The target is a type II bacterial toxin-antitoxin system ParE-like toxin domain-containing protein from Campylobacterales.

Target sequence: MIFKEEFHPKIKSDLKQIDKGVVEKIKILHLNNILQDPCRYEPLKGSLSNLYSYHFRENKVEYRIAYEVKEETVIFYYMIGKRENLYKNIETRI

Starting nanobody, numbered sequentially: QVQLVETGGGLVQPGGSLRLSCTASGFTFSKNEMTWYRQAPGKQRELVAVINAINNFTNYTDSVRGRFTISRDNTKNMVYLQMNSLKPEDTAVYYCNVEGYDSWGQGTQVTVSS

The predicted pose of the binder on its target:
Amino acid sequence: MIFKEEFHPKIKSDLKQIDKGVVEKIKILHLNNILQDPCRYEPLKGSLSNLYSYHFRENKVEYRIAYEVKEETVIFYYMIGKRENLYKNIETRI
Amino acid sequence: QVQLVETGGGLVQPGGSLRLSCTASGFTFSKNEMTWYRQAPGKQRELVAVINAINNFTNYTDSVRGRFTISRDNTKNMVYLQMNSLKPEDTAVYYCNVEGYDSWGQGTQVTVSS
């Protein structure tokens, strides 16, 4: 199955808050893991359950990538950041 | 406890090849993504190649794409880096790493020099 990727405009600023080495790994490993099987990962809780959360840890920091699978053909990425920042800010992006 | 042992480094001429091996223990190897990094003198450690655990998807930094190949053998708990068309710029200590852990081996020295 082939998915088209789309990114919320604020993803650019999210990546600026993340170390460049981690950003590179996000691009070459983590986003590709999502592309391979976007429905494999955990839904967010509550009213956000239409969104998925991909989890990874780097340098003892917990990161989240929040996204939605739209119309079974598009992955829309809402947010990339530290775990605590995701739950604080995600509502402003949906 | 995570343990990573890199081998296979050495001195080679430009254009030559080397195959690096990494023996891994202390975690469930088949369920973890594996990476190769390298560090040249005076530089920060940089990412080289990744292999995921789902379907062995591989990816590379642009400087090595087409020349290096990462692979894994889950029955032996080993990850490999086949390095072809080596350049002086590839001179570094090479490290394998398991995604999500902050544990490092001694690395293996690769020197590309005439």

All structures and binding effects here are model predictions, not experimental findings.

Q: What happens with N to L at position 52 in the nanobody's CDR2, plus G to E at position 100 in CDR3?

A: The modelled interface deteriorates. Originally, binder N52 hydrogen-bonds to target N33, while binder G100 only grazes target R57. The mutant cannot be placed reliably on the target, and either substitution could be responsible.

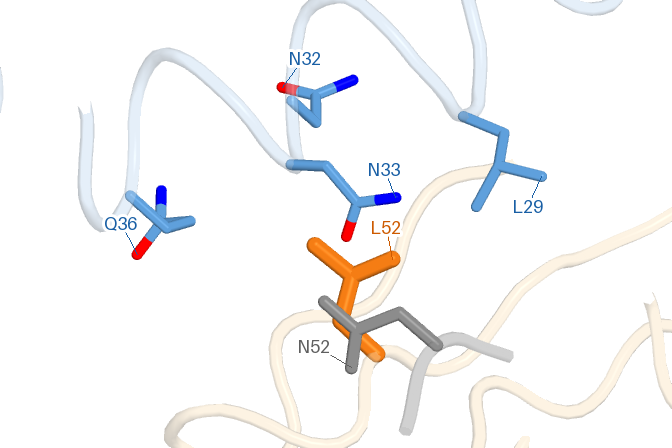
N to L at position 52 near target L29, N32, N33 and Q36, with the old side chain gray, the new one orange and target residues blue. The close-ups each come from a single predicted structure, whose polar contacts are dashed; some don't hold up in repeat predictions, and the text doesn't count them.

Q: How about V to A at position 50 and N to R at position 52, both in CDR2?

A: This mutant is predicted to bind much more weakly. Binder V50 rests against target I28 and L29. Alanine would cover less of that hydrophobic patch, and arginine may crowd position 52, but the mutant's placement is uncertain.

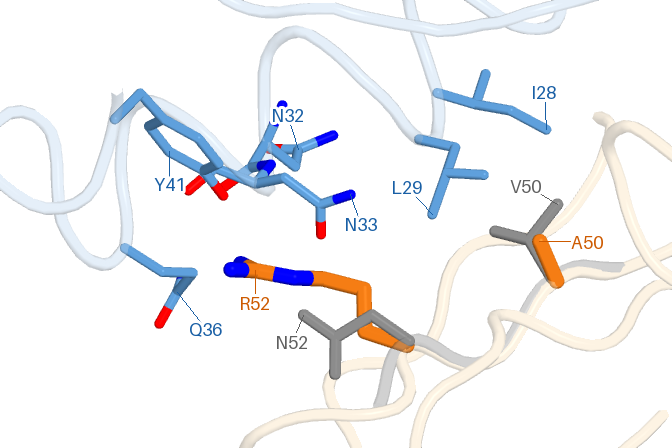
V to A at position 50 and N to R at position 52, overlaid on the earlier pose near target I28, L29 and N33.

Q: What does V to I at position 50 do alone?

A: The modelled interface deteriorates sharply. Isoleucine adds just one carbon facing target I28 and L29, yet no dependable binding arrangement emerges. The old contacts do not explain so large a loss.

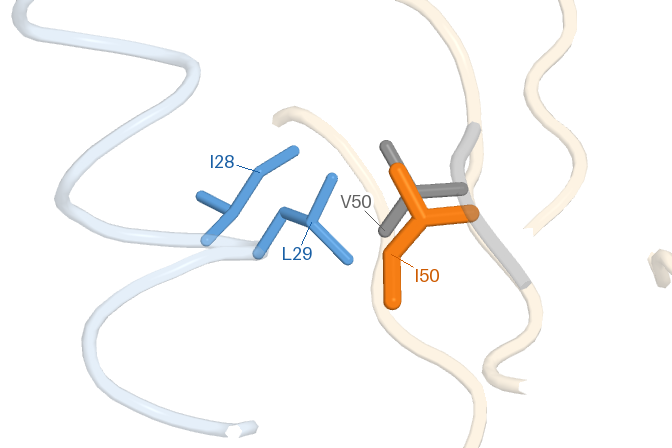
V to I at position 50 beside target I28 and L29.

Q: And N to L at position 52 alone?

A: Predicted binding is much tighter, making this the best design so far. Binder L52 trades the hydrogen bond to target N33 for packing against target L29, N32 and N33. Leucine is about asparagine's size but nonpolar, which probably suits a site bordering another leucine. Binder I54 also gains contact with target Q36, while binder E33 and L47 lose touch with target L29 and E24, respectively. In hindsight, glutamate at position 100 appears to have spoiled the first mutant.

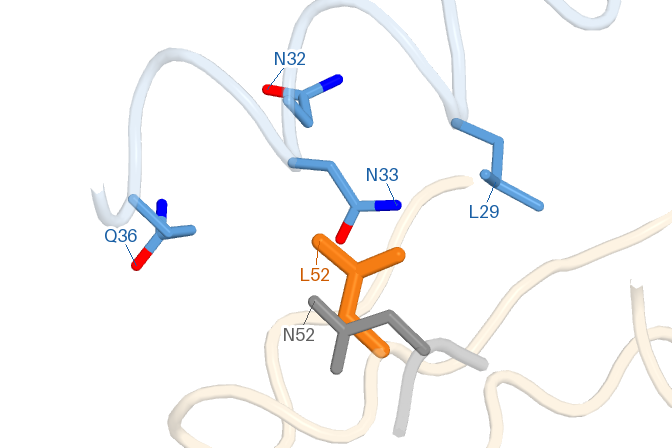
N to L at position 52 among target L29, N32, N33 and Q36.

Q: With leucine carried forward, what follows from L to S at position 52?

A: The modelled interface deteriorates greatly, leaving no reliable fit. Small, polar serine probably cannot fill the space against target L29, N32 and N33.

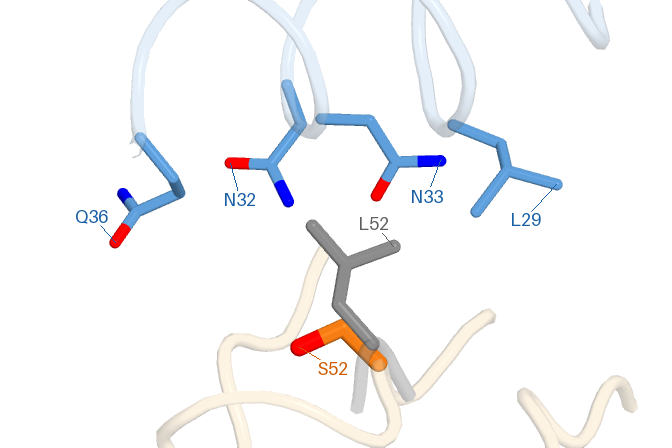
L to S at position 52 near target L29, N32 and N33.

Q: What about V to I at position 50 with N to S at position 56, also in CDR2?

A: Much weaker binding is predicted, with the nanobody's position uncertain. Binder N56 has no consistent target contact to lose. The earlier result casts suspicion on isoleucine, though this pairing cannot isolate it.

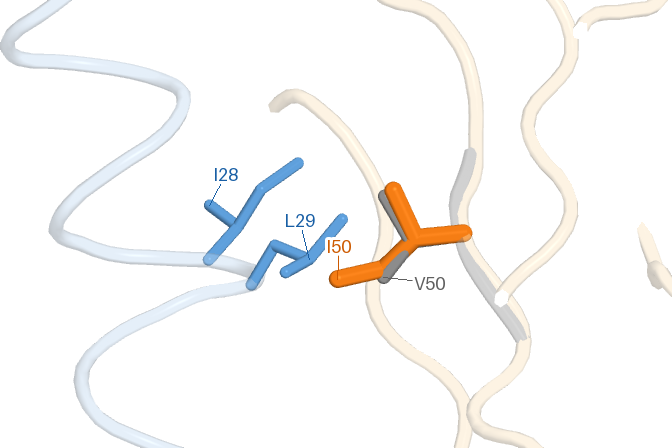
V to I at position 50, overlaid on the earlier pose beside target I28 and L29.

Q: How does E to N at position 33, in CDR1, combine with I to K at position 54, in CDR2?

A: The modelled interface deteriorates substantially. The binder's new asparagine keeps the hydrogen bond to target N33. Binder I54 had packed against target Q36 and D37; lysine instead hydrogen-bonds to the Q36 backbone and forms a salt bridge with D37. However, binder L52 shifts from target L29 and N33 toward Q36, which binder F57 no longer touches. The new polar contacts may not repay that lost packing.

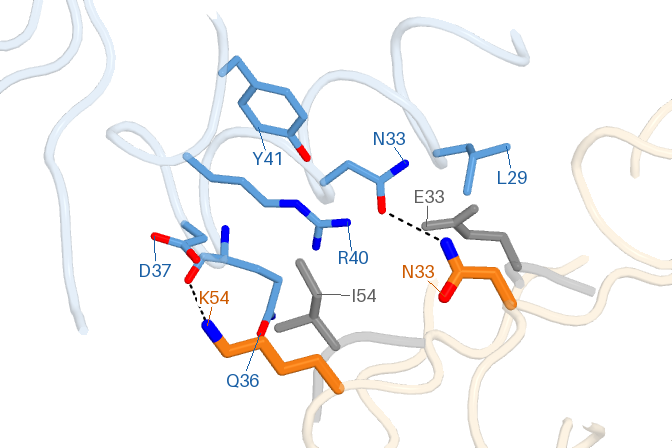
E to N at position 33 and I to K at position 54 near target N33, Q36 and D37.

Q: What comes of L to R at position 52 with N to S at position 55, in CDR2?

A: The mutant is predicted to bind far more weakly. Its geometry is unresolved, but arginine brings charge into leucine's packing site, and serine may be too short to keep binder N55's hydrogen bond to target Q36.

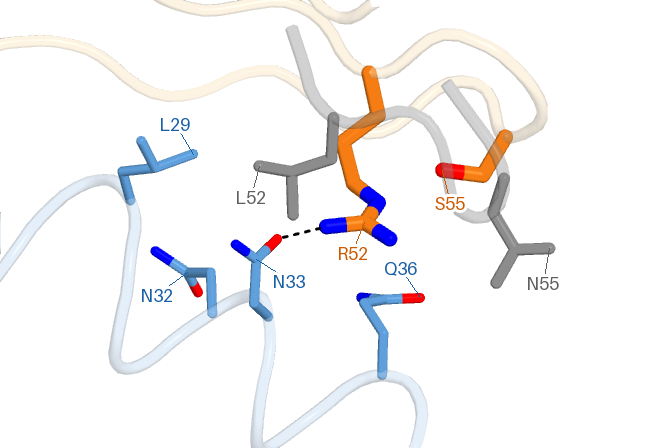
L to R at position 52 and N to S at position 55 near target L29, N32, N33 and Q36.

Q: What is the effect of N to F at position 59, at the end of CDR2?

A: Predicted binding weakens dramatically. Binder N59 both packs against target I28 and hydrogen-bonds to its backbone. Phenylalanine cannot make that bond and needs more room, which may be why no convincing arrangement is found.

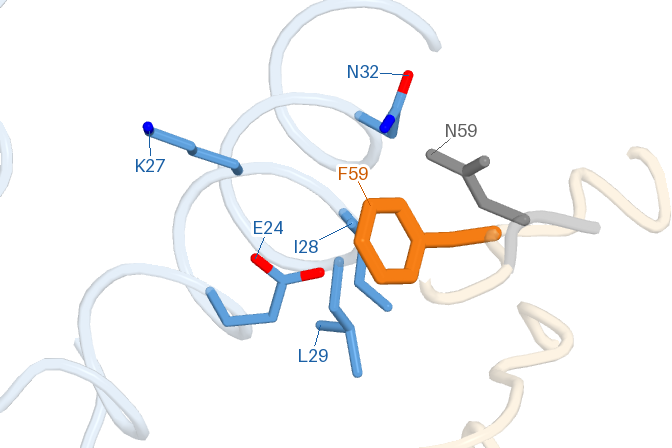
N to F at position 59, overlaid on the earlier pose near target K27, I28 and L29.

Q: And E to A at position 99, in CDR3?

A: The modelled interface deteriorates severely and loses its well-defined fit. Binder E99 forms a salt bridge with target K25 and touches target L29. Those contacts apparently outweigh any repulsion from nearby target E58.

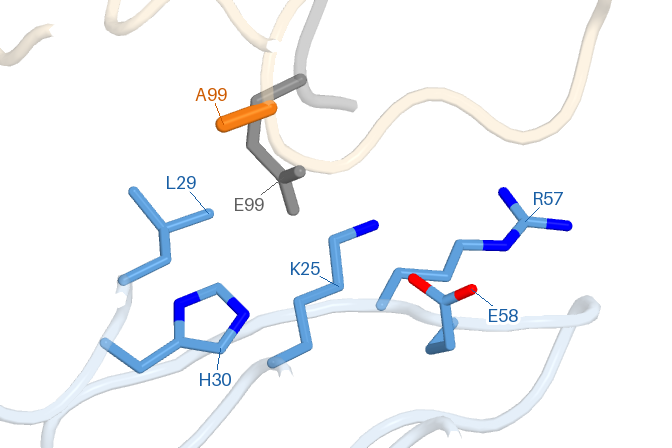
E to A at position 99 near target K25, L29 and E58.

Q: How do L to F at position 52 and N to Q at position 55 fare?

A: Together they are predicted to bind much more weakly, with no trustworthy placement. Phenylalanine is hydrophobic but may be too bulky against target L29, N32 and N33. Glutamine's extra length could also misalign the hydrogen bond to target Q36.

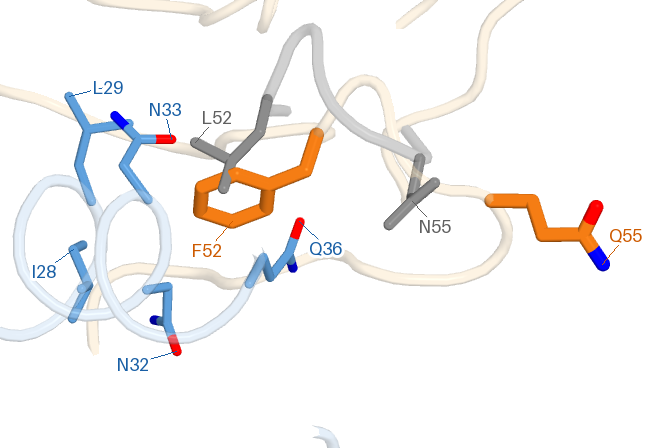
L to F at position 52 and N to Q at position 55 near target L29, N32, N33 and Q36.

Q: What about V to D at position 50 with L to N at position 52?

A: The modelled interface deteriorates heavily, and the binding geometry becomes unclear. Restoring asparagine undoes the large earlier gain. Aspartate probably adds a penalty by putting charge against hydrophobic target I28 and L29.

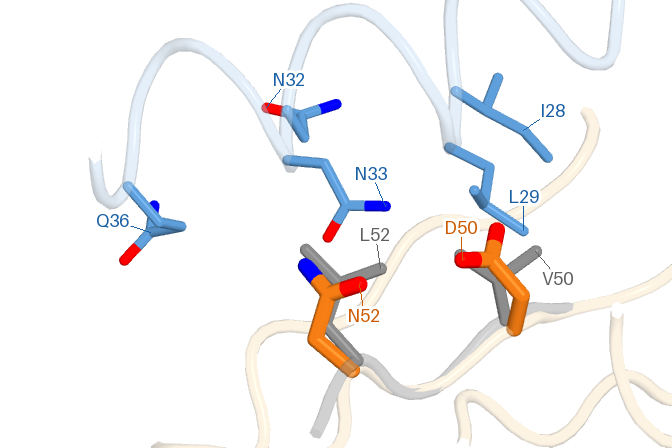
V to D at position 50 and L to N at position 52, overlaid on the earlier pose near target I28, L29 and N33.

Q: What happens with E to H at position 33 and F to V at position 57, in CDR2?

A: Far weaker binding is predicted. Histidine may not reproduce the hydrogen bond to target N33, and valine offers less surface than binder F57 lays against target N32 and Q36. With the mutant's placement in doubt, both explanations remain open.

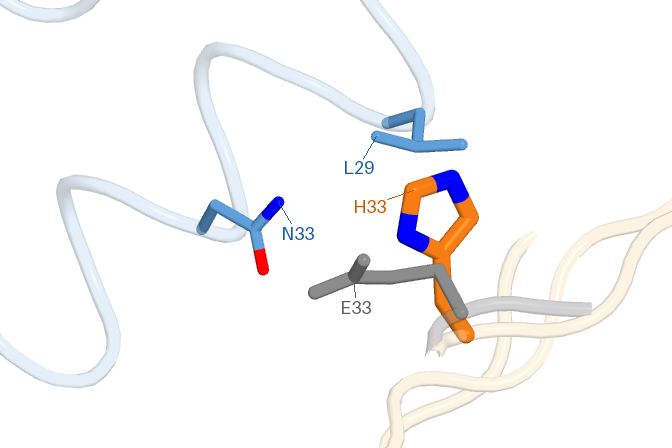
E to H at position 33, overlaid on the earlier pose near target L29 and N33.

Q: And E to D at position 33 with L to I at position 52?

A: The modelled interface holds about steady, so the best design so far stays. Binder D33 keeps the hydrogen bond to target N33 and touches target L29. Binder I52 packs against the same residues as leucine, though binder I54 loses target Q36. Both substitutions preserve side-chain character, which probably explains the tolerance.

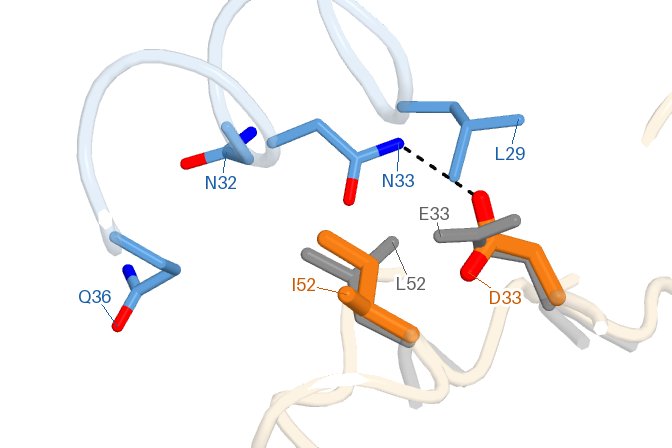
E to D at position 33 and L to I at position 52 near target L29, N32 and N33.

Q: What do E to S at position 33 and I to S at position 54 do?

A: Predicted binding drops steeply, with no settled arrangement. One serine may fall short of target N33, while the other offers little to replace isoleucine's packing against target Q36 and D37.

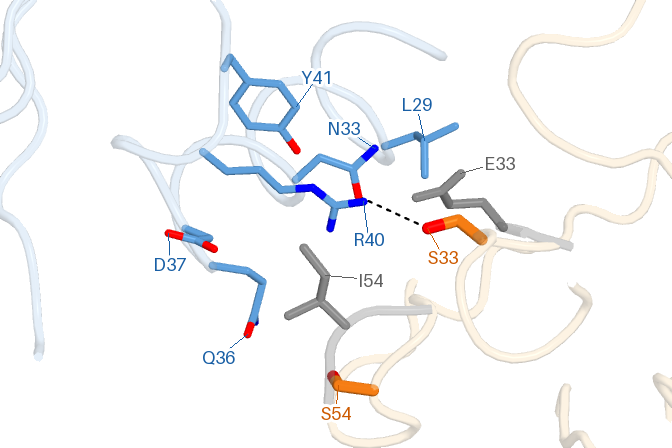
E to S at position 33 and I to S at position 54 near target N33, Q36 and D37.

Q: How does E to D at position 33 pair with V to I at position 50?

A: The modelled interface improves, and this becomes the best design so far. Binder D33 still hydrogen-bonds to target N33, and binder I50 packs against target I28 and L29, although binder framework residue T61 loses contact with target E24. Both earlier I50 mutants carried E33, so the shorter aspartate may help accommodate isoleucine, but the contacts do not show how.

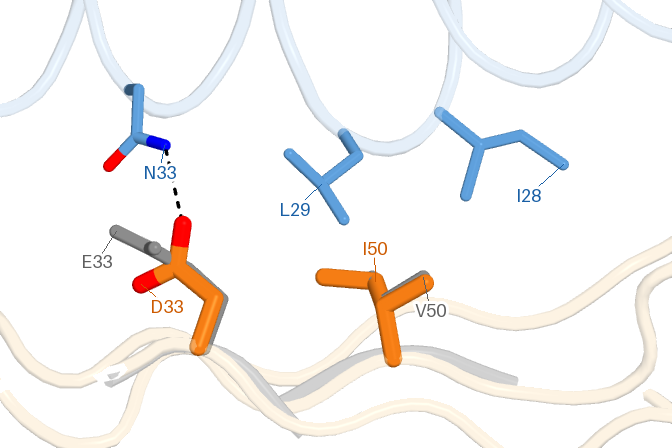
E to D at position 33 and V to I at position 50 near target I28, L29 and N33.

Q: From there, what about K to N at position 31, in CDR1, with I to V at position 50?

A: This mutant is predicted to bind more tightly and takes over as the best design so far. Valine keeps the packing against target I28 and L29, and binder T61 regains target E24. Neither residue at position 31 contacts the target consistently, so any contribution there is probably indirect. The credit cannot be divided between the substitutions.

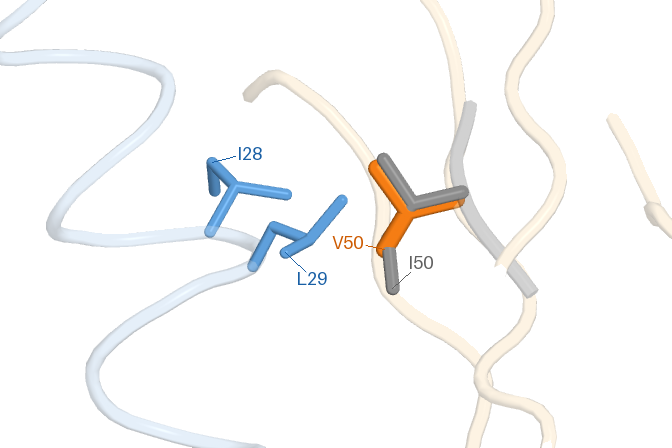
I to V at position 50 beside target I28 and L29.

Q: What follows from L to M at position 52 and I to F at position 54?

A: The modelled interface deteriorates greatly. Binder M52 touches target N32, N33 and Q36 but misses L29, which binder D33 now contacts. Binder F54 packs against target Q36 as isoleucine did, while binder F57 loses that contact. Losing position 52's packing on target L29 again accompanies a decline, though either substitution could be the cause.

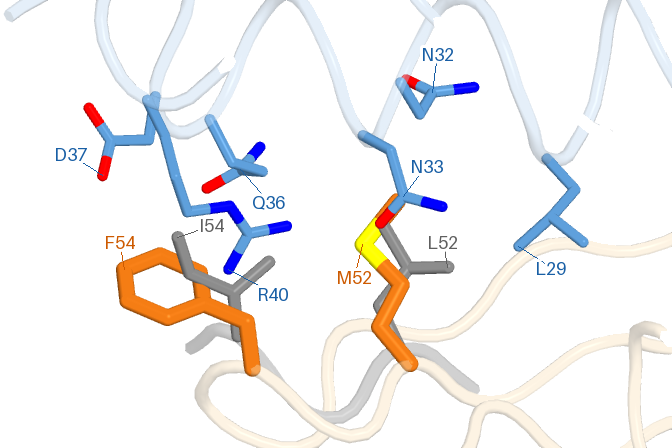
L to M at position 52 and I to F at position 54 near target L29, N32, N33 and Q36.

The overall best design carries K to N at position 31, E to D at position 33 and N to L at position 52. Its modelled interface is well defined, and it is predicted to bind much more tightly than the starting nanobody.

Final sequence: QVQLVETGGGLVQPGGSLRLSCTASGFTFSNNDMTWYRQAPGKQRELVAVILAINNFTNYTDSVRGRFTISRDNTKNMVYLQMNSLKPEDTAVYYCNVEGYDSWGQGTQVTVSS

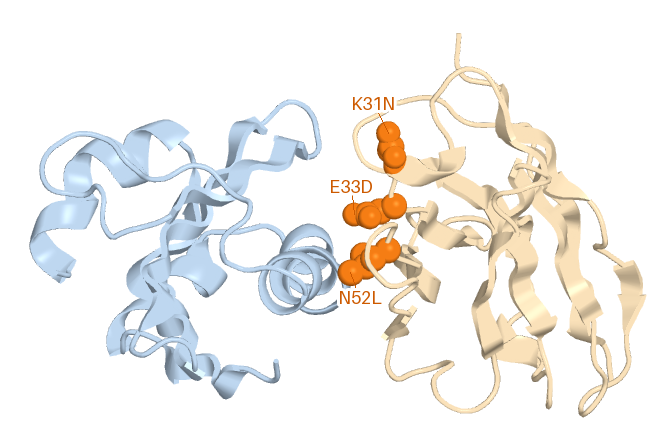
The final complex, with the target pale blue, the binder pale orange and side chains that differ from the start as orange spheres.

Against this target, the predictions favor medium-sized, branched hydrophobic side chains over target I28 and L29: valine at binder position 50, and leucine at 52, where isoleucine is tolerated alongside D33. Around them, they favor keeping binder D33 hydrogen-bonded to target N33, binder N59 to the target I28 backbone, and binder E99 salt-bridged to target K25.

Binder I54, N55 and F57 cover target Q36 and N32, and the predictions favor retaining them, though each is changed only in paired substitutions. The framework adds untested contacts, with binder Y37 hydrogen-bonding to target K25 and binder L47 packing against target K25 and I28.

The predictions disfavor small, polar, charged or aromatic replacements at binder position 52, charge at 50, phenylalanine at 59, alanine at 99 and glutamate at 100, with the weakest evidence where substitutions come only in pairs.